Designing an antibody against a Sphingomonadales acyl carrier protein

Target, acyl carrier protein from Sphingomonadales: MQPEAAKALIADHLAVGLDAVRDDACFASDLGADSLDMIELAMRFEEELDIAIDDNETEACETVRDALDLLTSKIVERKAA

Starting antibody Fv, with heavy (HC) and light (LC) chains each numbered sequentially: VH: EVQLVESGGGLVQPGGSLRLSCAASGFTFSRYLMHWVRQAPGKGLEWVAYIYPGDGVTSYADSVKGRFTISADTSKNTAYLQMNSLRAEDTAVYYCARQDIRRRENIDYWGQGTLVTVSS VL: DIQMTQSPSSLSASVGDRVTITCRASQSSLTPVAWYQQKPGKAPKLLIYSTSKLQSGVPSRFSGSRSGTDFTLTISSLQPEDFATYYCQQYYRRIYTFGQGTKVEIK

Predicted starting complex, target first:
């Protein structure tokens, strides 16, 4: 998945402008996400990318960059399997 | 067996208050959102509020914001809806329902409802 | 908030007919839709989640689909027990929104 496509999905899910979804943006403080938003966002990515994201991995994502890095590692892991 | 049992409905005058309870059993309460959804007589479904009891995260429909408060007591596996400043348009059957936090939009089990009538 | 407009508000059909109910979201979004069945005097029952996935125990004659902002519930061969009111529901921005309902009557 291209980083721009991932950011578009984040922006749509959280109802924020795409320009607010910067790499260093914090999901909670900058984008207004609560714990349920993060769980649901993870589920949208699982469906879109056919990957699995644990609750622990979701909780570890504080910034957009954290999420992009997680998605990249999951895609690499899926292809290696 | 999953059970959701609503109670506390009744007749109340406009401007009054009422507290609904939803006793839950047969599932891990902390894995679920608890919803209140209402249905006015002869009308459709209207979502009212949810709470995630583990974190206390809540959300409310605009029609009830500032008047209704959803809460939960995890030691009793019970959700509550405190309804203040009641209006005639709040007359409805109030359903308690659950949603697995990992299953977005799917409210998979509903109680049988409790009737609230707001009338002079 | 997204408004969900169902059509038709009621319909009458024969056993064996193919029935289609449409729900239109007021805004374009990637969020999925759930469908519920409610029989008179009973609580609603979940039929479809994630737009097209059948809830456990739901007969395969029920299906769901999406085209843009239009979401569709289809009953491929209507049965007598399908007499009910059907609701779509969407979750967006912490708000759950139901359509106004479609009453299905069996001739």
């Amino acid at each position: 998945m291209q980083p721009e496509a991932a950011k578009a999905l984040i922006a749509d899910h959280l109802a924020v402008g795409l320009d607010a979804v910067r790499d260093d943006a914090c999901f909670a403080s900058d984008l207004g996400a609560d714990s349920l938003d993060m769980i649901e966002l993870a589920m949208r990515f699982e469906e879109e990318l056919d990957i699995a994201i644990d609750d622990n991995e979701t909780e570890a994502c504080e910034t957009v960059r954290d999420a992009l890095d997680l998605l990249t590692s999951k895609i690499v892991e899926r292809k290696a399997a | 067996e999953v059970q959701l049992v609503e109670s506390g409905g009744g007749l109340v005058q406009p401007g009054g208050s009422l507290r609904l309870s939803c006793a839950a059993s047969g599932f891990t309460f902390s894995r679920y959102l608890m919803h209140w959804v209402r249905q006015a007589p002869g009308k459709g479904l209207e979502w009212v509020a949810y709470i995630y009891p583990g974190d206390g995260v809540t959300s409310y429909a605009d029609s009830v914001k500032g008047r209704f408060t959803i809460s939960a007591d995890t030691s009793k596996n019970t959700a509550y809806l405190q309804m203040n400043s009641l209006r005639a348009e709040d007359t409805a059957v109030y359903y308690c329902a659950r949603q697995d936090i990992r299953r977005r939009e799917n409210i998979d089990y509903w109680g049988q409802g409790t009737l609230v009538t707001v009338s002079s | 908030d997204i408004q969900m407009t169902q059509s038709p508000s009621s319909l009458s059909a024969s056993v064996g007919d193919r029935v289609t109910i449409t729900c239109r979201a007021s805004q374009s979004s990637l969020t999925p839709v759930a469908w519920y069945q409610q029989k008179p005097g009973k609580a609603p029952k979940l039929l479809i989640y994630s737009t097209s996935k059948l809830q456990s125990g739901v007969p395969s004659r029920f299906s769901g689909s999406r085209s843009g902002t239009d979401f569709t519930l289809t009953i491929s061969s209507l049965q007598p027990e399908d007499f009910a009111t059907y609701y779509c529901q969407q979750y967006y921005r912490r708000i759950y929104t139901f359509g106004q309902g479609t009453k299905v009557e069996i001739k």

All structures here are predicted, and every verdict on binding is computed from their interfaces rather than measured.

1. What happens with LC L30I in CDR-L1 and LC S50L in CDR-L2? Predicted binding is unchanged. One mutation rearranges a hydrophobic side chain and the other replaces a small polar one, but the model cannot confidently place either this variant or the starting design on the target. The start remains the best design so far.

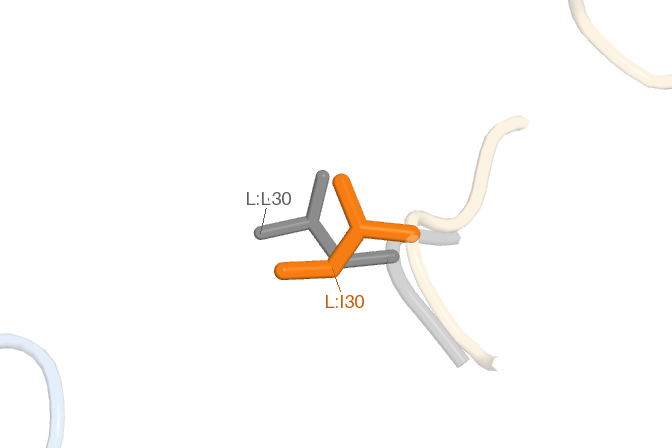
LC L30I, with the old binder laid onto the new pose and no target residue near enough to draw; close-ups show old side chains in gray, new ones in orange and target residues in blue. These views use one predicted model apiece and draw its polar contacts as dashes; the text goes by what most predictions agree on, which may be fewer bonds.

2. How does LC L30I fare alongside HC R104G in CDR-H3? Again, predicted binding stays about the same. Glycine removes a positive charge and frees the backbone, yet no reliable pose emerges. Neither mutation is kept.

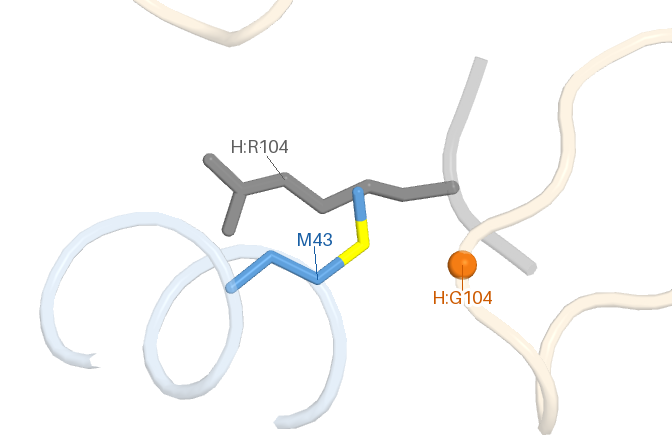
HC R104G near target M43, with the old binder laid onto the new pose.

3. Suppose LC S50N is paired with LC R94Y in CDR-L3? The predicted effect is negative. Losing an arginine could be costly against an acidic target, but with the pose still uncertain, no contact confirms that idea.

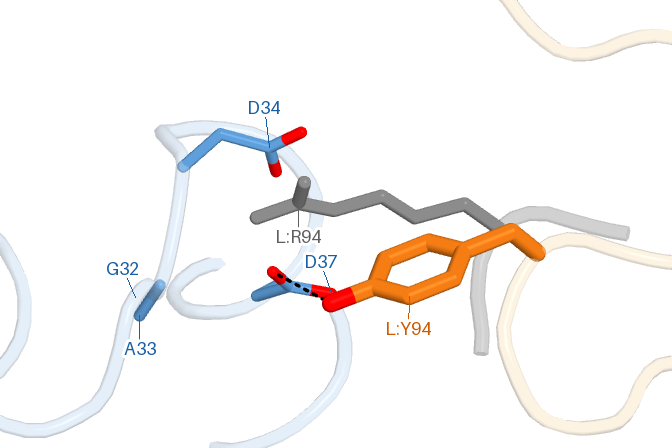
LC R94Y with target G32, A33, D34 and D37.

4. What about HC R102F in CDR-H3 with LC T31N in CDR-L1? This variant is less likely to bind, by the model. An aromatic ring replaces a charge and an amide replaces a hydroxyl, but there is no dependable placement from which to judge either.

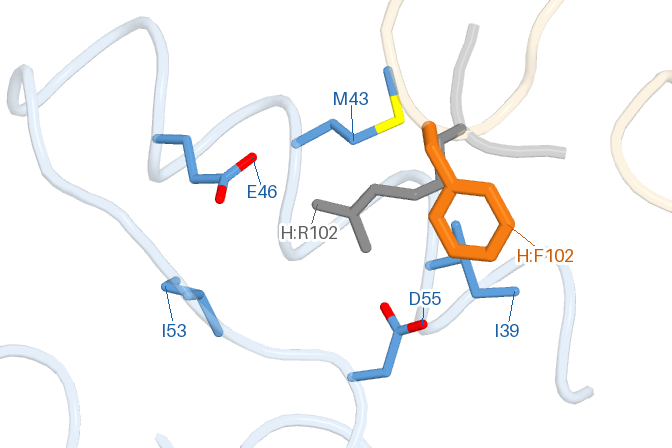
HC R102F with target I39, M43, E46 and D55.

5. Where do HC Y52Q in CDR-H2 and LC R93K in CDR-L3 lead? Predicted binding is reduced. Glutamine gives up a broad ring, while lysine keeps the charge with fewer hydrogen-bond donors. The pose remains unsettled, so the cause is unclear.

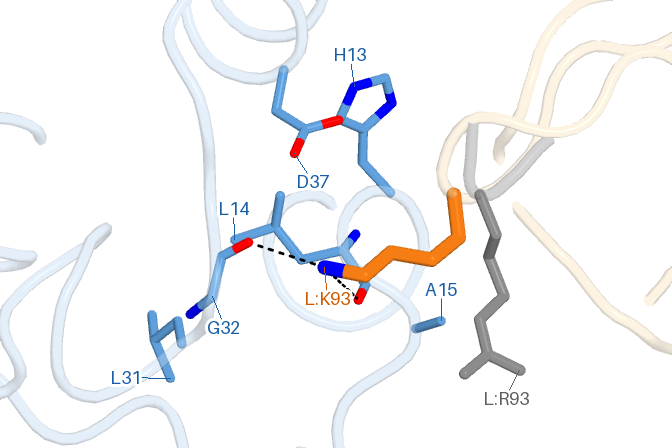
LC R93K with target H13, A15 and D37.

6. What follows from HC R102M and LC L30R? The predicted effect is negative. Together they move a positive charge from CDR-H3 to CDR-L1, without producing a trustworthy pose. The starting design still stands.

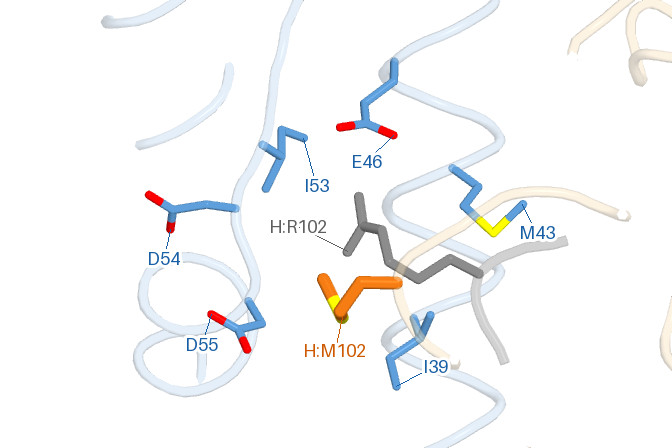
HC R102M with target I39, M43, E46 and D55.

7. How does the model respond to HC I101P and HC R104T, both in CDR-H3? Predicted binding is greatly improved, and a confident pose appears. HC P101 rests against L36 and I39, a hydrophobic patch on a target helix, while HC T104 grazes target M43. Proline restricts the backbone and offers a compact nonpolar ring, so it may both shape the loop and fit the patch, though neither mutation is tested alone. This variant becomes the best design so far.

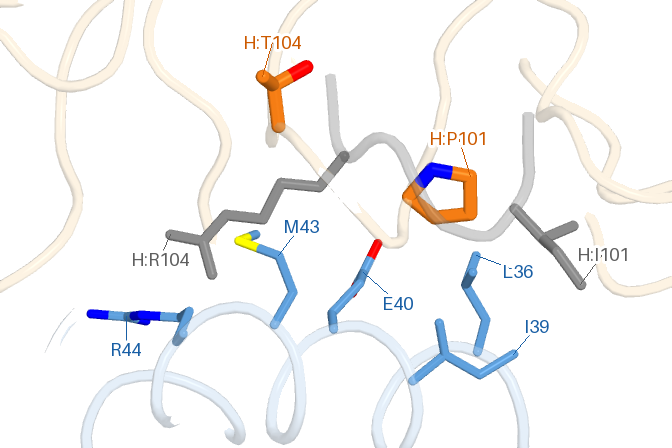
HC I101P and R104T with target L36, I39, E40, M43 and R44.

8. Building on that design, what does HC R103W do? The variant is far less likely to bind, by the model. The arginine only brushed target M43, yet with tryptophan the model loses confidence in the whole pose. So light a contact cannot explain the drop; perhaps the loop needs the positive charge or cannot accommodate a bulky ring.

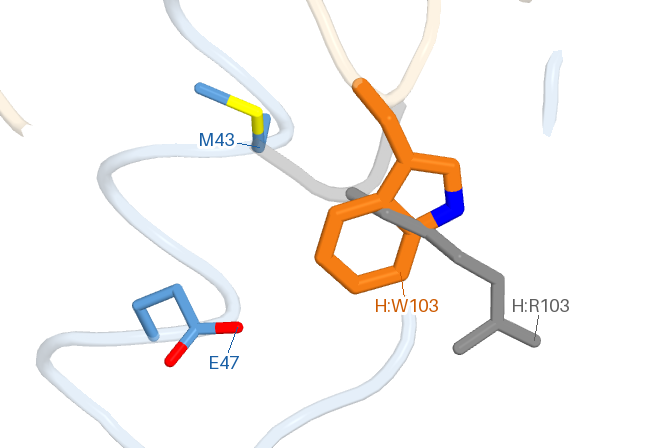
HC R103W with target M43 and E47.

9. What comes of changing two CDR-L1 neighbors, LC L30D and LC T31L? The predicted effect is strongly negative. LC L30 lay against target D12 and made backbone hydrogen bonds with target D12 and R44, both of which LC T31 lightly touched. Neither replacement keeps a steady contact, possibly because the new aspartate repels target D12.

The pose also shifts. HC R102 gains a salt bridge to target E46 and a hydrogen bond to the backbone of target I53, but leaves target I39. HC P101 loses its packing on target L36, and LC Y92 its packing on target D12.

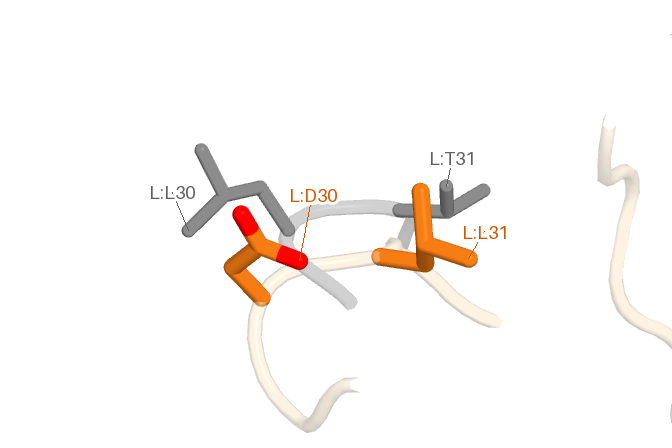
LC L30D and T31L, with the old binder laid onto the new pose and no target residue near enough to draw.

10. How do HC P101L and HC E105S play out in CDR-H3? Predicted binding falls sharply. HC P101 sat against target L36 and I39, and HC E105 against target M43; now there is no reliable pose. Leucine is hydrophobic too, which hints that proline's shape matters, although the serine may share the blame.

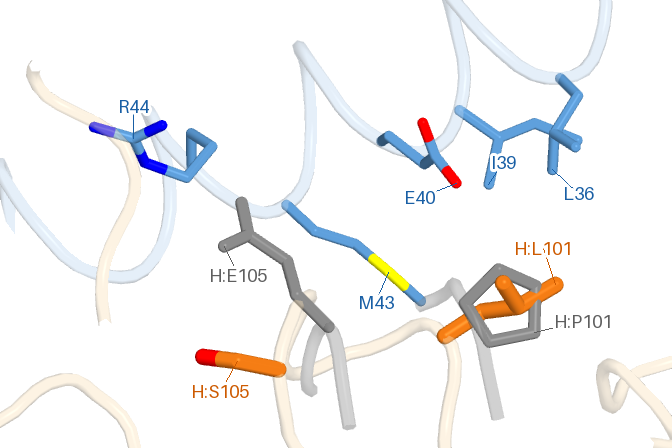
HC P101L and E105S with target L36, I39, M43 and R44.

11. What if CDR-H2 takes HC Y50L and HC Y52V? By the model, binding becomes much less likely. HC L50 still meets target L36, as the tyrosine did, but HC V52 only skims target S35 and L36, where its predecessor covered L36 and I39.

The antibody shifts, gaining light-chain contacts with target R44 and E47. Meanwhile HC L33 and HC P101 stop packing on target L36, and HC R102 on target I39. The broad rings probably enclose this patch better than smaller aliphatic groups can.

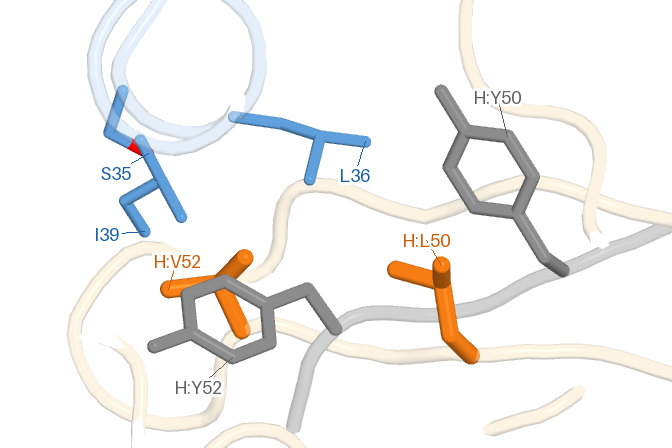
HC Y52V and Y50L with target S35, L36 and I39.

12. What is the result of HC T104G with HC E105T? The predicted effect is positive. HC G104 lightly touches target E47 as well as M43, while HC T105 has less contact with target M43 than the glutamate had. These contacts hardly account for the gain. Removing a negative charge near an acidic surface may help, as may glycine's backbone freedom. Both mutations enter the best design so far.

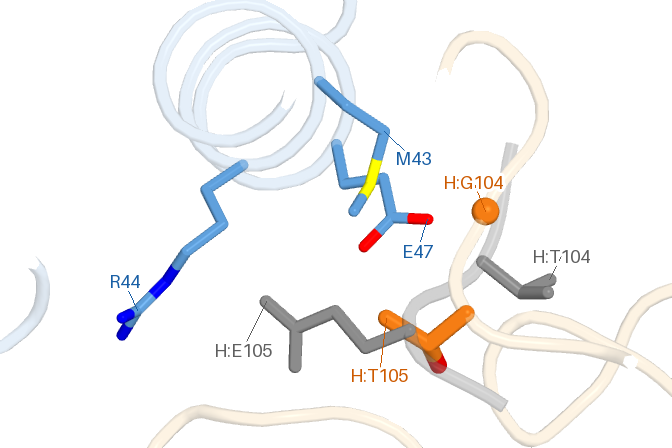
HC E105T and T104G with target M43, R44 and E47.

13. Next, what do HC R102K and LC Y92D, in CDR-L3, bring? Predicted binding is greatly reduced. HC R102 lay along target I39 and formed a salt bridge with target D55, and LC Y92 both packed against and hydrogen-bonded to target D12. No confident pose survives. Aspartate could repel target D12, and lysine lacks arginine's flat, multi-donor tip, but their effects cannot be separated.

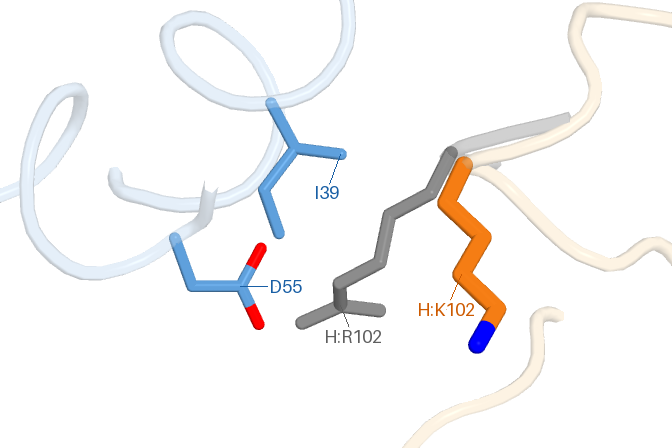
HC R102K with target I39 and D55, with the variant laid onto the earlier design's pose.

14. How does HC L33Q in CDR-H1 combine with LC L30I? This variant is much less likely to bind, by the model. HC L33 packed against target L36, whereas LC L30 just grazed target R44, and the pose now becomes uncertain. A polar amide beside the hydrophobic patch is the likelier culprit, since the other mutation is chemically mild.

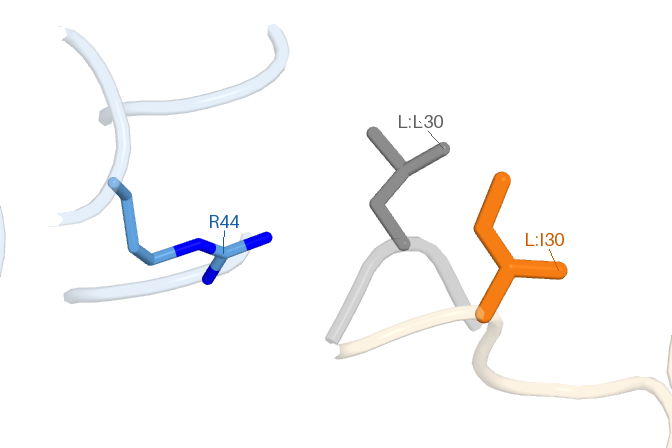
LC L30I near target R44, with the variant laid onto the earlier design's pose.

15. What does HC G104V do on its own? The predicted effect is strongly negative. Glycine's faint contacts with target M43 and E47 disappear, although LC S29 gains a hydrogen bond to target D12. Valine may distort the loop, but size alone is a poor explanation, because the similarly sized threonine allowed a confident pose earlier.

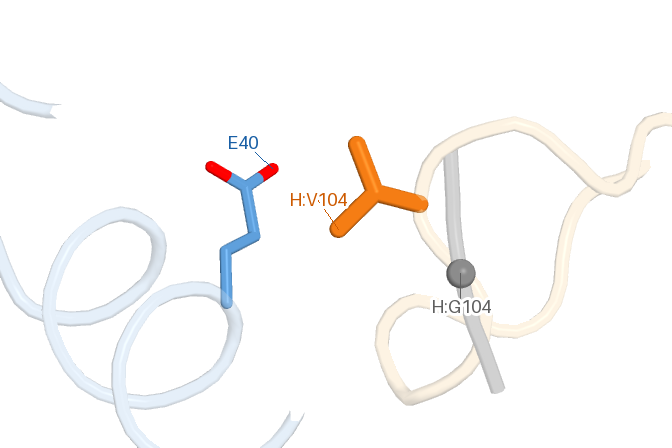
HC G104V near target E40, with the old binder laid onto the new pose.

16. And LC P32L, alone in CDR-L1? Predicted binding is improved. Proline scarcely reached target E47, whereas leucine packs against both M43 and E47 on the target helix. Its longer nonpolar side chain plausibly fills a gap beside the methionine and the glutamate's carbon stem. The best design so far now carries LC L32.

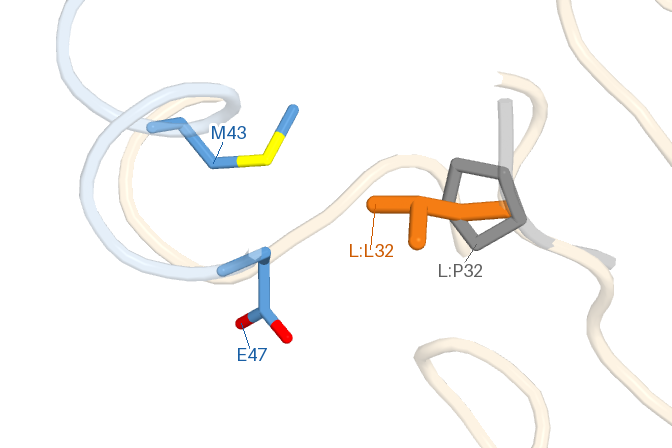
LC P32L with target M43 and E47.

17. What happens when LC L32T joins LC K53R in CDR-L2? The model finds this variant less likely to bind. Threonine loses target M43 and only brushes E47, much like the earlier proline, which fits a need for nonpolar reach. LC K53 formed a salt bridge with target E47, but arginine holds no steady contact despite its equal charge. Either loss could matter.

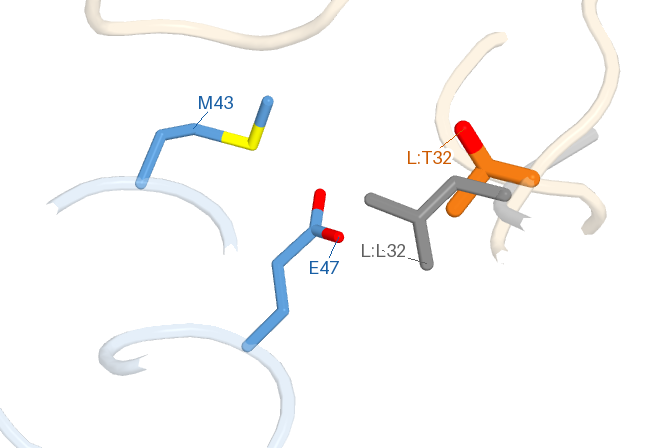
LC L32T with target M43 and E47.

18. What do HC R103K and LC L30I do together? The predicted effect is positive. Lysine keeps the charge and grazes target M43 just as arginine did. LC L30 had come to rest against target L9, whereas isoleucine has no lasting contact, and neighboring LC S29 gains a hydrogen bond to target D12. A subtle adjustment of CDR-L1 may be involved, but the contacts do not settle the cause. Both mutations are kept.

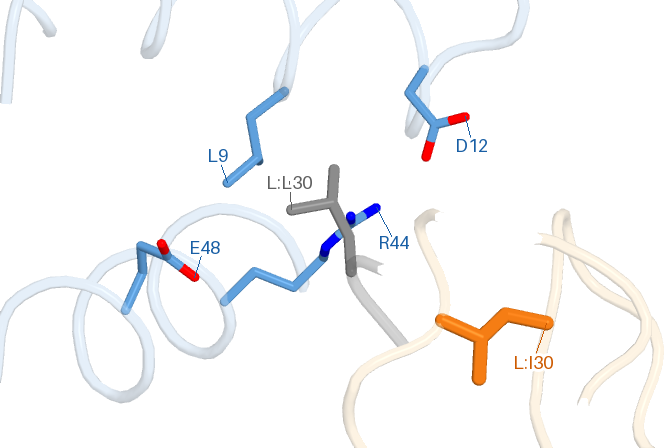
LC L30I with target L9, D12, R44 and E48.

That last variant is the best overall and is far more likely to bind than the start, by the model. It carries HC I101P, R103K, R104G and E105T, with LC L30I and P32L.

Final design: VH: EVQLVESGGGLVQPGGSLRLSCAASGFTFSRYLMHWVRQAPGKGLEWVAYIYPGDGVTSYADSVKGRFTISADTSKNTAYLQMNSLRAEDTAVYYCARQDPRKGTNIDYWGQGTLVTVSS VL: DIQMTQSPSSLSASVGDRVTITCRASQSSITLVAWYQQKPGKAPKLLIYSTSKLQSGVPSRFSGSRSGTDFTLTISSLQPEDFATYYCQQYYRRIYTFGQGTKVEIK

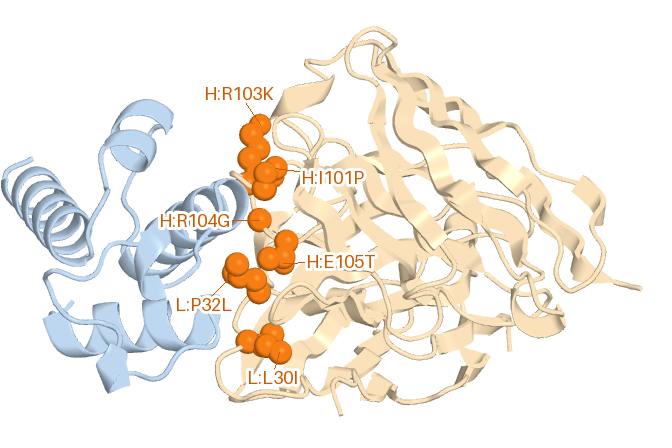
The final complex, with the target in pale blue, the binder in pale orange and side chains that differ from the start as orange spheres.

What, then, does this target want? The predictions favor a nonpolar and aromatic cover over target L36 and I39. HC L33, Y50, Y52, V57 and P101 surround L36, and HC Y52, P101 and R102 meet I39. Further along the helix, they favor a hydrophobic side chain long enough to reach target M43 and E47, as LC L32 does.

Around this core, the modelled interface matches the target's acids with positive charges. HC R31 and R102 pair with target D55, LC K53 with target E47, LC R93 with target D12, and LC R94 with target D34 and D37. Hydrogen bonds run from LC S29 and Y92 to target D12, LC Y91 to target E40, and HC D55 to target S35. None of these polar partners is tested alone.

In CDR-H3, the predictions favor proline at HC 101, lysine or arginine over tryptophan at HC 103, and glycine over valine at HC 104. With less certainty, since the mutations come in pairs, they argue against shrinking the CDR-H2 tyrosines, making HC L33 polar, placing acids near target D12, or assuming that lysine and arginine are interchangeable in a salt bridge.